# Side-chain changes in a minibinder against a GIY-YIG nuclease family protein

The target is a GIY-YIG nuclease family protein from Actinomycetes.

Target sequence: MRPSPVPAAAGVYGWHFKQTPHPNLDAGRLLYVGIAPRYMANRTSTQNLRKRVRYHYRGNAAGSTLRLTLGCLLGLVLRRVGSGKRMTFGMAGEATLTQWMADNARVCWIEQSEPWDLESRLISQLDLPLNLDQNRHHAFHSRL

Starting minibinder: MFSATGLTEEQYRELKRRLLRQFPVEVTGEPDDGTVRLNIIADSEDLAYEALKAFSRIFSEVR

Computed backbone of the complex, before any changes:
Amino acid sequence: MRPSPVPAAAGVYGWHFKQTPHPNLDAGRLLYVGIAPRYMANRTSTQNLRKRVRYHYRGNAAGSTLRLTLGCLLGLVLRRVGSGKRMTFGMAGEATLTQWMADNARVCWIEQSEPWDLESRLISQLDLPLNLDQNRHHAFHSRL
Amino acid sequence: MFSATGLTEEQYRELKRRLLRQFPVEVTGEPDDGTVRLNIIADSEDLAYEALKAFSRIFSEVR
Repeated sequence: MRPSPVPAAAGVYGWHFKQTPHPNLDAGRLLYVGIAPRYMANRTSTQNLRKRVRYHYRGNAAGSTLRLTLGCLLGLVLRRVGSGKRMTFGMAGEATLTQWMADNARVCWIEQSEPWDLESRLISQLDLPLNLDQNRHHAFHSRL
Repeated sequence: MFSATGLTEEQYRELKRRLLRQFPVEVTGEPDDGTVRLNIIADSEDLAYEALKAFSRIFSEVR
């Protein structure tokens, strides 16, 4: 894996993919945008572009709506984890998705200290099929 | 600065051409493992926003 060129700074990031995750989605095209940090600077979060992008690459569907959407489009099966509301693709499913993203996912970014207005404009102005406007884990707890 | 990875040479050339005709920005490209990493240097947030919109539109059209 190449060292990440993504800065440890606030900003807006986007994802495009070498191969389409689904026949109805165009390869190469920007399909998803997000920000780091998600809230105004007075939040105690230490989120930055590098940490957030890394989590999309290596986290799980419960913490990443991008991973949730991609995994479902790729045919992975969601599983309930523990006794809570968390849903992931399980250890094997998440590993499969991580490898798929390593092979196919490409990132873009804008370093910006106050990214939320820019993100809002991008989501409202662009056709971003993977942005489901869902930032709650519960939204993806549908029974399988 | 706006940065994007994973472009083909054709995508980079077309993006650069269209961006430079529309915006007072600097556009550079770097080789990156068989692809091109594009950078757009803009002097303002509004200009960066317009460049990102143009990137997304051109990217969807050139493929």

All structures and binding effects described here are computed predictions, not laboratory measurements.

## Step 1: L52F

Binder L52, in helix 2, becomes phenylalanine. The model cannot place the starting design reliably on the target, so the leucine's partners are unknown. The change is predicted to be neutral, and the starting design remains the current lead. Placement is still uncertain with F52, which suggests that extra hydrophobic bulk here is not enough to settle the interface.

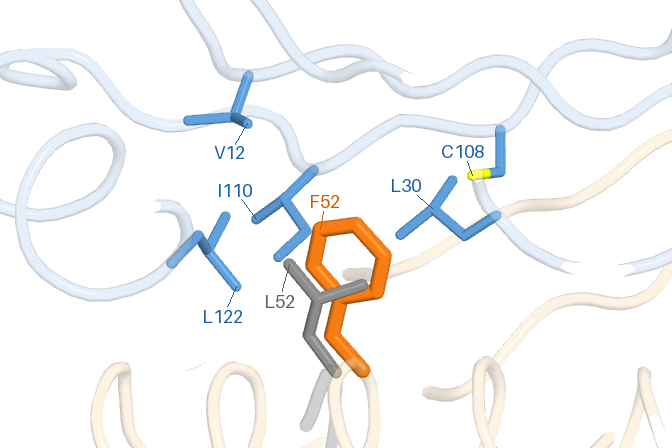
L52F, with the old side chain in gray, the new one in orange, and target V12, L30, C108, I110 and L122 in blue. Here and below, any dashes link polar atoms that lie close in one sampled model; the text goes by what most predictions agree on, which may be fewer bonds.

## Step 2: L52Y

The same leucine, still without assignable contacts, becomes tyrosine. By the model, this variant is about as likely to bind as the current lead, so L52 stays. Adding a hydroxyl to the aromatic ring yields no dependable binding mode either, leaving no contacts to interpret.

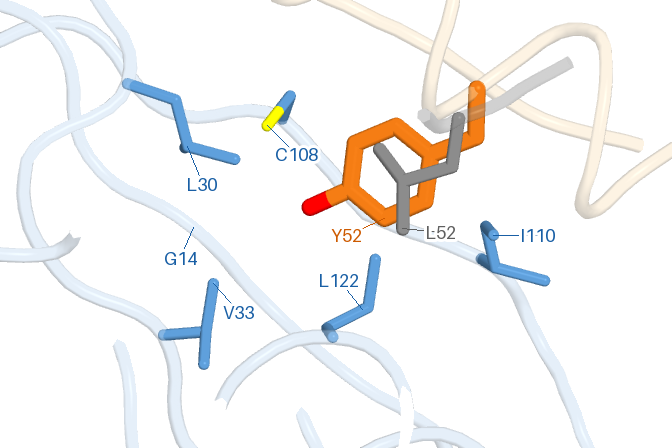
L52Y, shown with target residues including L30, C108, I110 and L122.

## Step 3: Y49I

Binder Y49, about a turn earlier in helix 2 and also without known partners, becomes isoleucine. This is predicted to be strongly beneficial, and the variant becomes the current lead.

The binder now has a well-defined placement, with I49 nestled against L118, R121 and L122 on a target helix. The leucines and the aliphatic part of the arginine offer a surface suited to a compact hydrophobic residue. Tyrosine is probably too bulky, or too polar at its tip, to let the helices sit together.

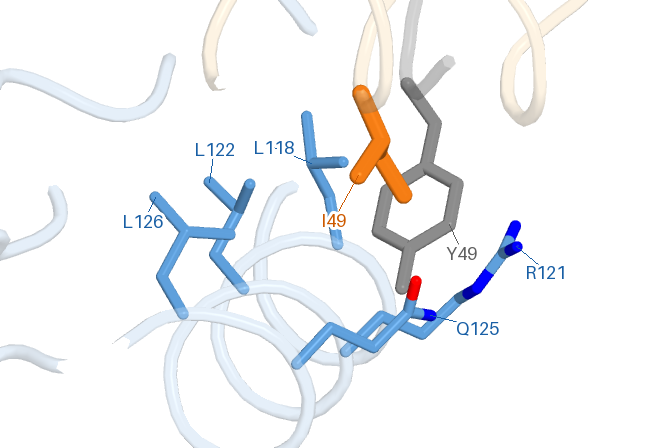
Y49I beside target L118, R121, L122, Q125 and L126.

## Step 4: R63A

The binder's last residue, R63, rests against A27 in a target loop. Trimming it to alanine is predicted to be deleterious, and the current lead keeps its arginine. A63 only grazes target A27 and G28, so a methyl group seems too short to cover this loop usefully.

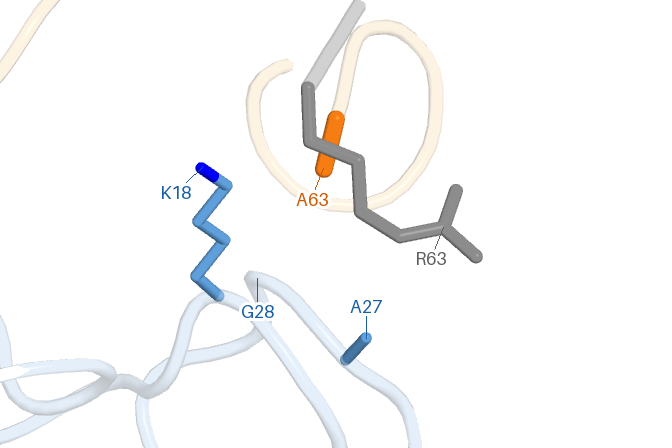
R63A with target K18, A27 and G28.

## Step 5: F59S

Near the end of helix 2, binder F59 lies against target H16 and G28. Replacing it with serine makes little difference to predicted binding, and the change is not carried forward. S59 gives up the ring's packing but forms a hydrogen bond to the backbone of target G28. The gain and the loss may roughly cancel.

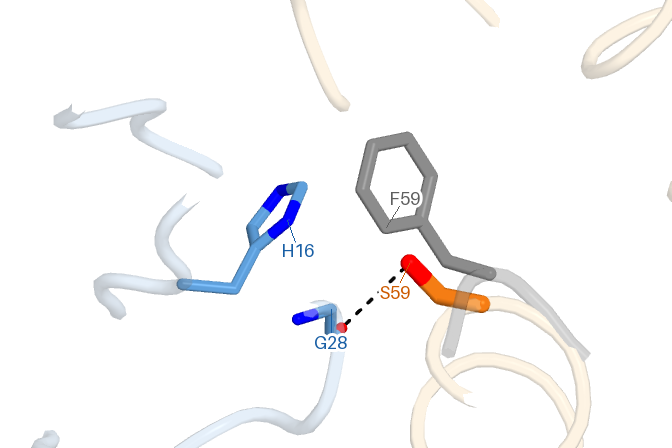
F59S next to target H16 and G28.

## Step 6: E50F

Binder E50, in helix 2, only brushes target Q125 and is changed to phenylalanine. The model finds the result much less likely to bind, so E50 is retained.

The binder adopts a different pose, with F50 against target V12, Y13, L30, C108, I110 and L122. A plausible reading is that a large hydrophobe at the edge of the binding face encourages a competing, poorer arrangement. One well-buried residue says little about the quality of the whole interface.

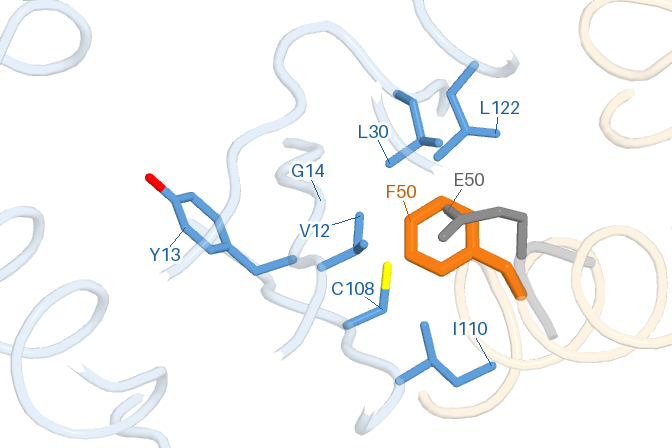
E50F, with the old binder superimposed on the new pose, among target residues including V12, Y13, L30, C108, I110 and L122.

## Step 7: F59N and R63Q

Binder F59, which contacts target H16 and G28, becomes asparagine, while binder R63, which contacts target A27, becomes glutamine. Together they are predicted to be beneficial, and both enter the current lead alongside I49.

N59 hydrogen bonds to target H16 and to the backbone of G28 while staying packed against that glycine. Q63 lies along target A27 and G28, and binder F55 loses its contact with H16. Amides can both donate and accept hydrogen bonds, which may suit a histidine next to exposed loop backbone. Neither change is tested alone, so the credit belongs to the pair.

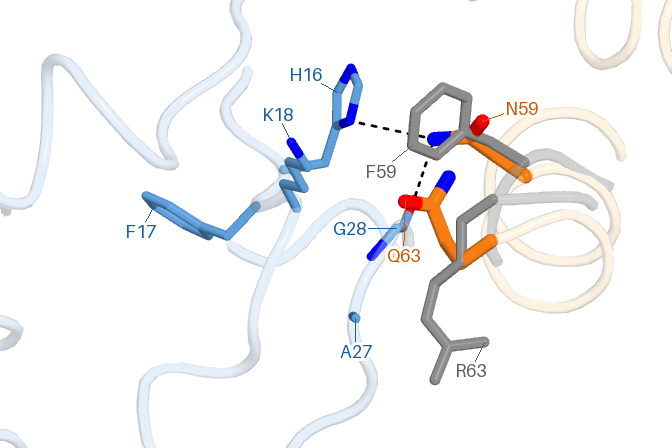
F59N and R63Q with target H16, F17, K18, A27 and G28.

## Step 8: S56A

Binder S56, in helix 2, hydrogen bonds to the backbone of target L30. Changing it to alanine removes just the hydroxyl. The predicted effect is strongly deleterious, and serine stays.

A56 makes only glancing contact with target G28, R29 and L30, and binder L52 also comes away from L30. Serine's combination of small size and a backbone hydrogen bond probably holds the helix at a spacing that lets its neighbors pack.

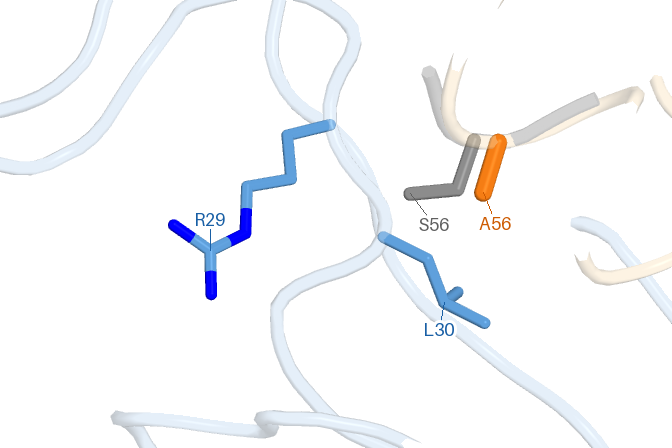
S56A beside target R29 and L30.

## Step 9: N59S

Binder N59, hydrogen bonded to target H16 and the G28 backbone, is shortened to serine. This is predicted to be neutral, and the current lead keeps N59. S59 preserves the backbone bond but loses the bond to H16 and the packing against G28. Those interactions appear dispensable, which cautions against attributing the gain in step 7 to the histidine bond.

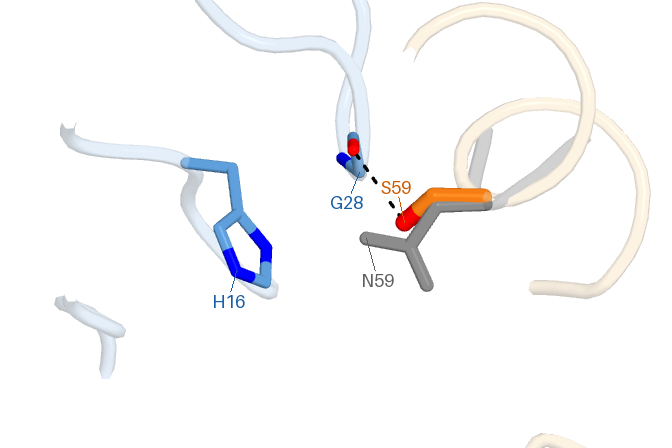
N59S with target H16 and G28.

## Step 10: S56N

Asparagine replaces binder S56, putting a larger polar group where the serine bonds to the backbone of target L30. By the model, the variant is far less likely to bind, and it is set aside.

N56 still hydrogen bonds to that backbone and also presses against L30, while binder K53 gains a hydrogen bond to target Q125. Yet binder L52 again loses contact with L30. The backbone bond alone is evidently insufficient, and the longer side chain may disturb how the helix sits.

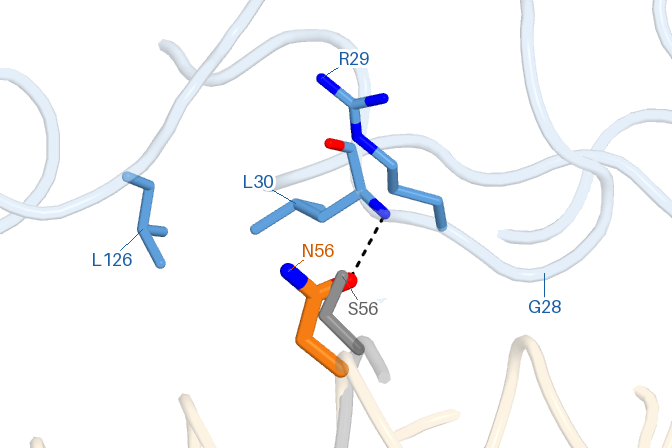
S56N among target G28, R29, L30 and L126.

## Step 11: E26R

Binder E26 sits in a loop and has no persistent contact with the target. Reversing its charge with arginine is predicted to be neutral, so the current lead is unchanged. R26 finds no lasting partner either, and the position is probably too remote for its charge to matter much.

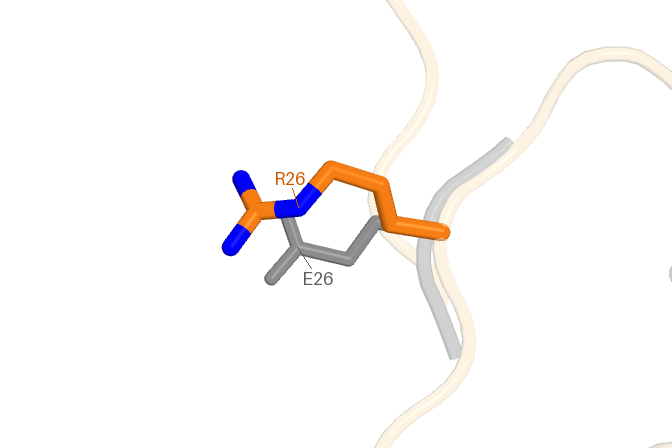
E26R, with no target residue near enough to be shown.

## Step 12: I49L

Binder I49, seated against target L118, R121 and L122, becomes its isomer leucine. Predicted binding is essentially unchanged, and isoleucine is kept. L49 contacts R121 and L122 but no longer L118, while binder K53 picks up a hydrogen bond to target Q125. The site seems to accept a medium-sized aliphatic residue with either branching pattern.

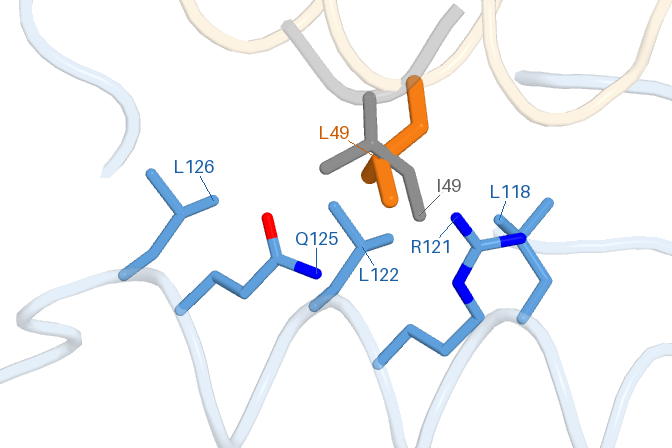
I49L alongside target L118, R121, L122, Q125 and L126.

## Step 13: L47E

Binder L47, in helix 2, makes no consistent target contact and is replaced by glutamate. The model rates this variant more likely to bind, and it takes over as the current lead.

E47 does not engage the target either, but contacts shift elsewhere. Binder E45 gains a hydrogen bond to target Q112, binder A48 meets target I110, and binder T5 packs against target P5 while losing its bond to the V107 backbone. No direct contact explains the result. A charged residue may suit this outward position better than leucine and subtly adjust the helix.

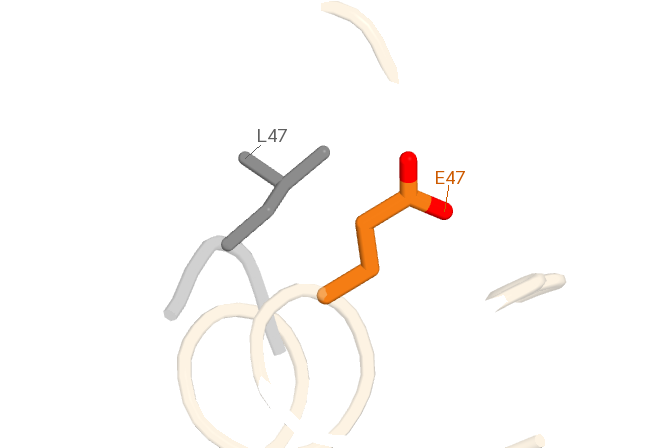
L47E, with no target residue within drawing distance.

## Step 14: K53I

In the current lead, binder K53 in helix 2 hydrogen bonds to target Q125 and leans on L126. An isoleucine here is predicted to be neutral and is not adopted. I53 packs against both of those target residues, so nonpolar contact may compensate for the missing hydrogen bond.

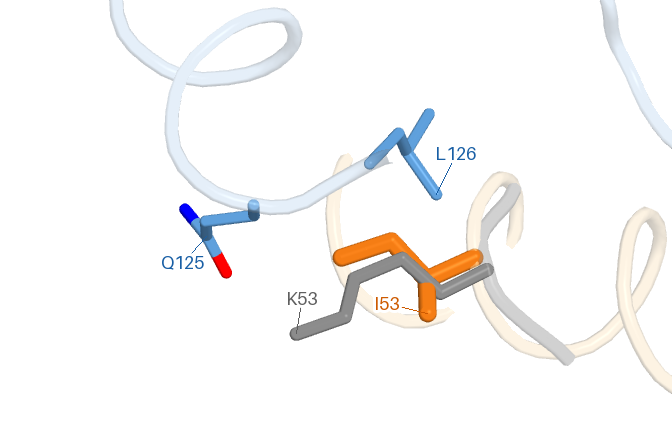
K53I next to target Q125 and L126.

## Step 15: R37Y and D46Y

Tyrosine replaces both binder R37, which lies in strand 3 against target W109, and binder D46, which forms a salt bridge from helix 2 to target R121. The combination is predicted to be deleterious, and neither change is kept.

Y37 maintains contact with W109, whereas Y46 has no stable partner. Binder T5 and D32 both lose contact with target P5, although T5 regains its bond to the V107 backbone. Losing the salt bridge is a plausible cost, but so is the rearrangement near P5, and this step cannot separate the two changes.

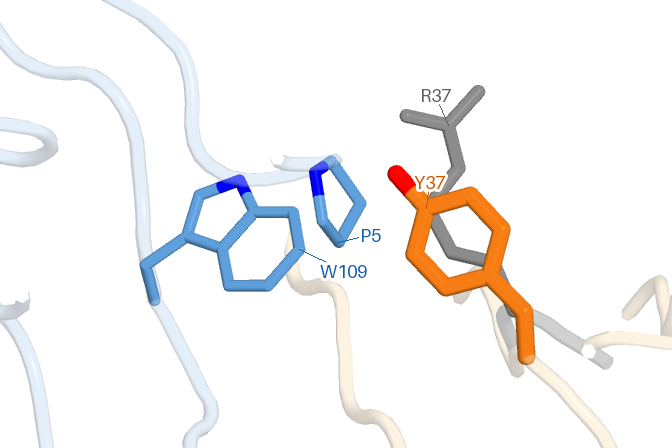
R37Y with target P5 and W109.

## Step 16: E45D

Binder E45, early in helix 2, hydrogen bonds to target Q112, touches L118 and forms a salt bridge with R121. Shortening it to aspartate leaves the design about as likely to bind, by the model, so E45 remains. D45 keeps the Q112 and L118 contacts but drops the salt bridge. That may cost little because binder D46 also pairs with R121.

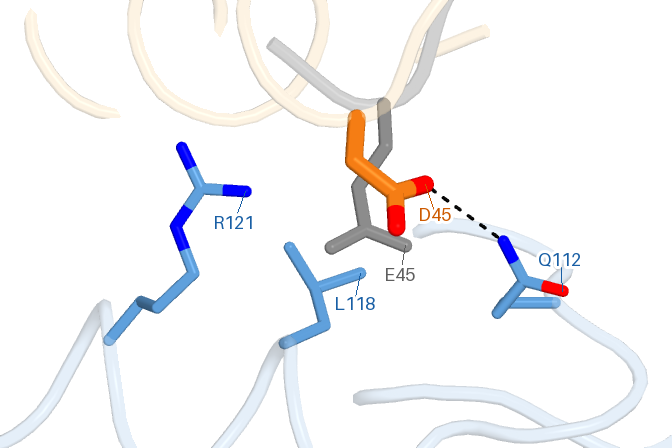
E45D beside target Q112, L118 and R121.

## Step 17: S56W and Q63D

Binder S56, which touches target L30 and bonds to its backbone, becomes tryptophan. Binder Q63, lying along target A27 and G28, becomes aspartate. The pair is predicted to be strongly deleterious, and the current lead stands.

W56 reaches target H16, L30 and C108 but lacks the backbone bond, and D63 has no sustained contact. Binder D32, A48 and L52 lose their packing against target P5, I110 and L30, respectively. A bulky ring displacing the helix would fit the other results at position 56, although the short, charged aspartate may contribute too.

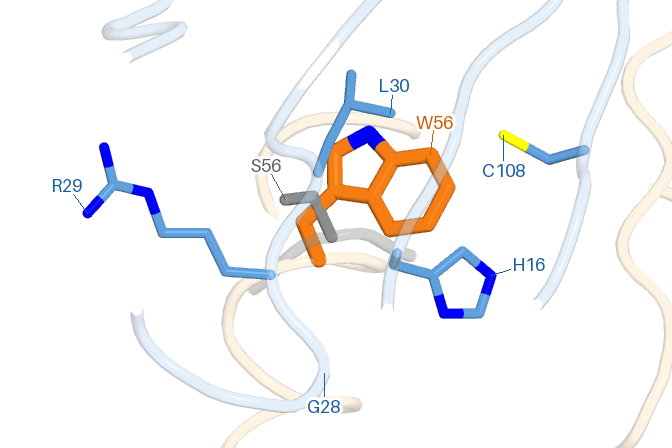
S56W among target H16, G28, R29, L30 and C108.

## The overall best: L47E, Y49I, F59N and R63Q

The top-ranked variant is the lead from step 13, which the model finds far more likely to bind than the starting design.

Final sequence: MFSATGLTEEQYRELKRRLLRQFPVEVTGEPDDGTVRLNIIADSEDEAIEALKAFSRINSEVQ

Its confidently modelled interface runs along binder helix 2, from the target helix bearing L118 and R121 to the target loop spanning A27 to L30. Alongside it, binder S3 and T5 make backbone-to-backbone hydrogen bonds with target W109 and V107, although the T5 bond comes and goes between predictions.

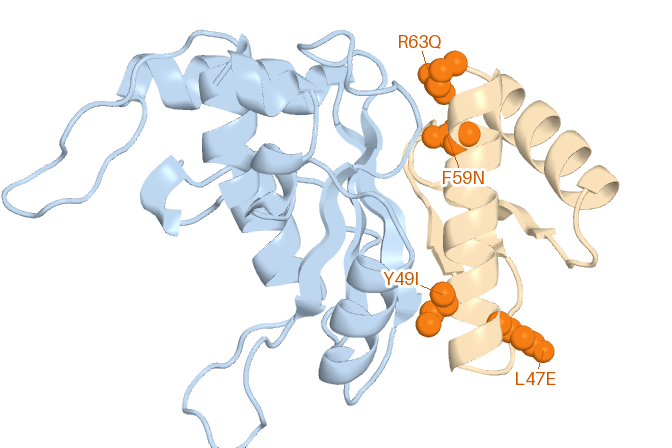
The final complex, with the target in pale blue, the binder in pale orange and side chains that differ from the start as orange spheres.

## What this target wants from a binder

The predictions favor a hydrophobic center built from modestly sized side chains. Binder position 49 does well with isoleucine or leucine against target R121 and L122, and poorly with tyrosine. Binder A48 and L52 extend that surface over target I110 and L30. At binder position 56, serine is strongly preferred, apparently because it bonds to the L30 backbone while leaving room for close packing.

The edges look more tolerant. Binder position 59 accepts asparagine or serine at the target G28 backbone, and the best variant pairs N59 with glutamine at 63. Binder position 53 takes lysine or isoleucine, and position 45 either acidic residue, with D46 available to pair with target R121. Away from the interface, glutamate is favored over leucine at binder position 47. Binder F2 against target C108 and the salt bridge from binder D33 to target R2 also appear in the model, but their importance is untested.

The predictions argue against shrinking or enlarging binder S56, cutting position 63 back to alanine, installing tyrosines at 37 and 46 together, and placing phenylalanine at 50, where generous local packing comes with a different pose and much poorer predicted binding.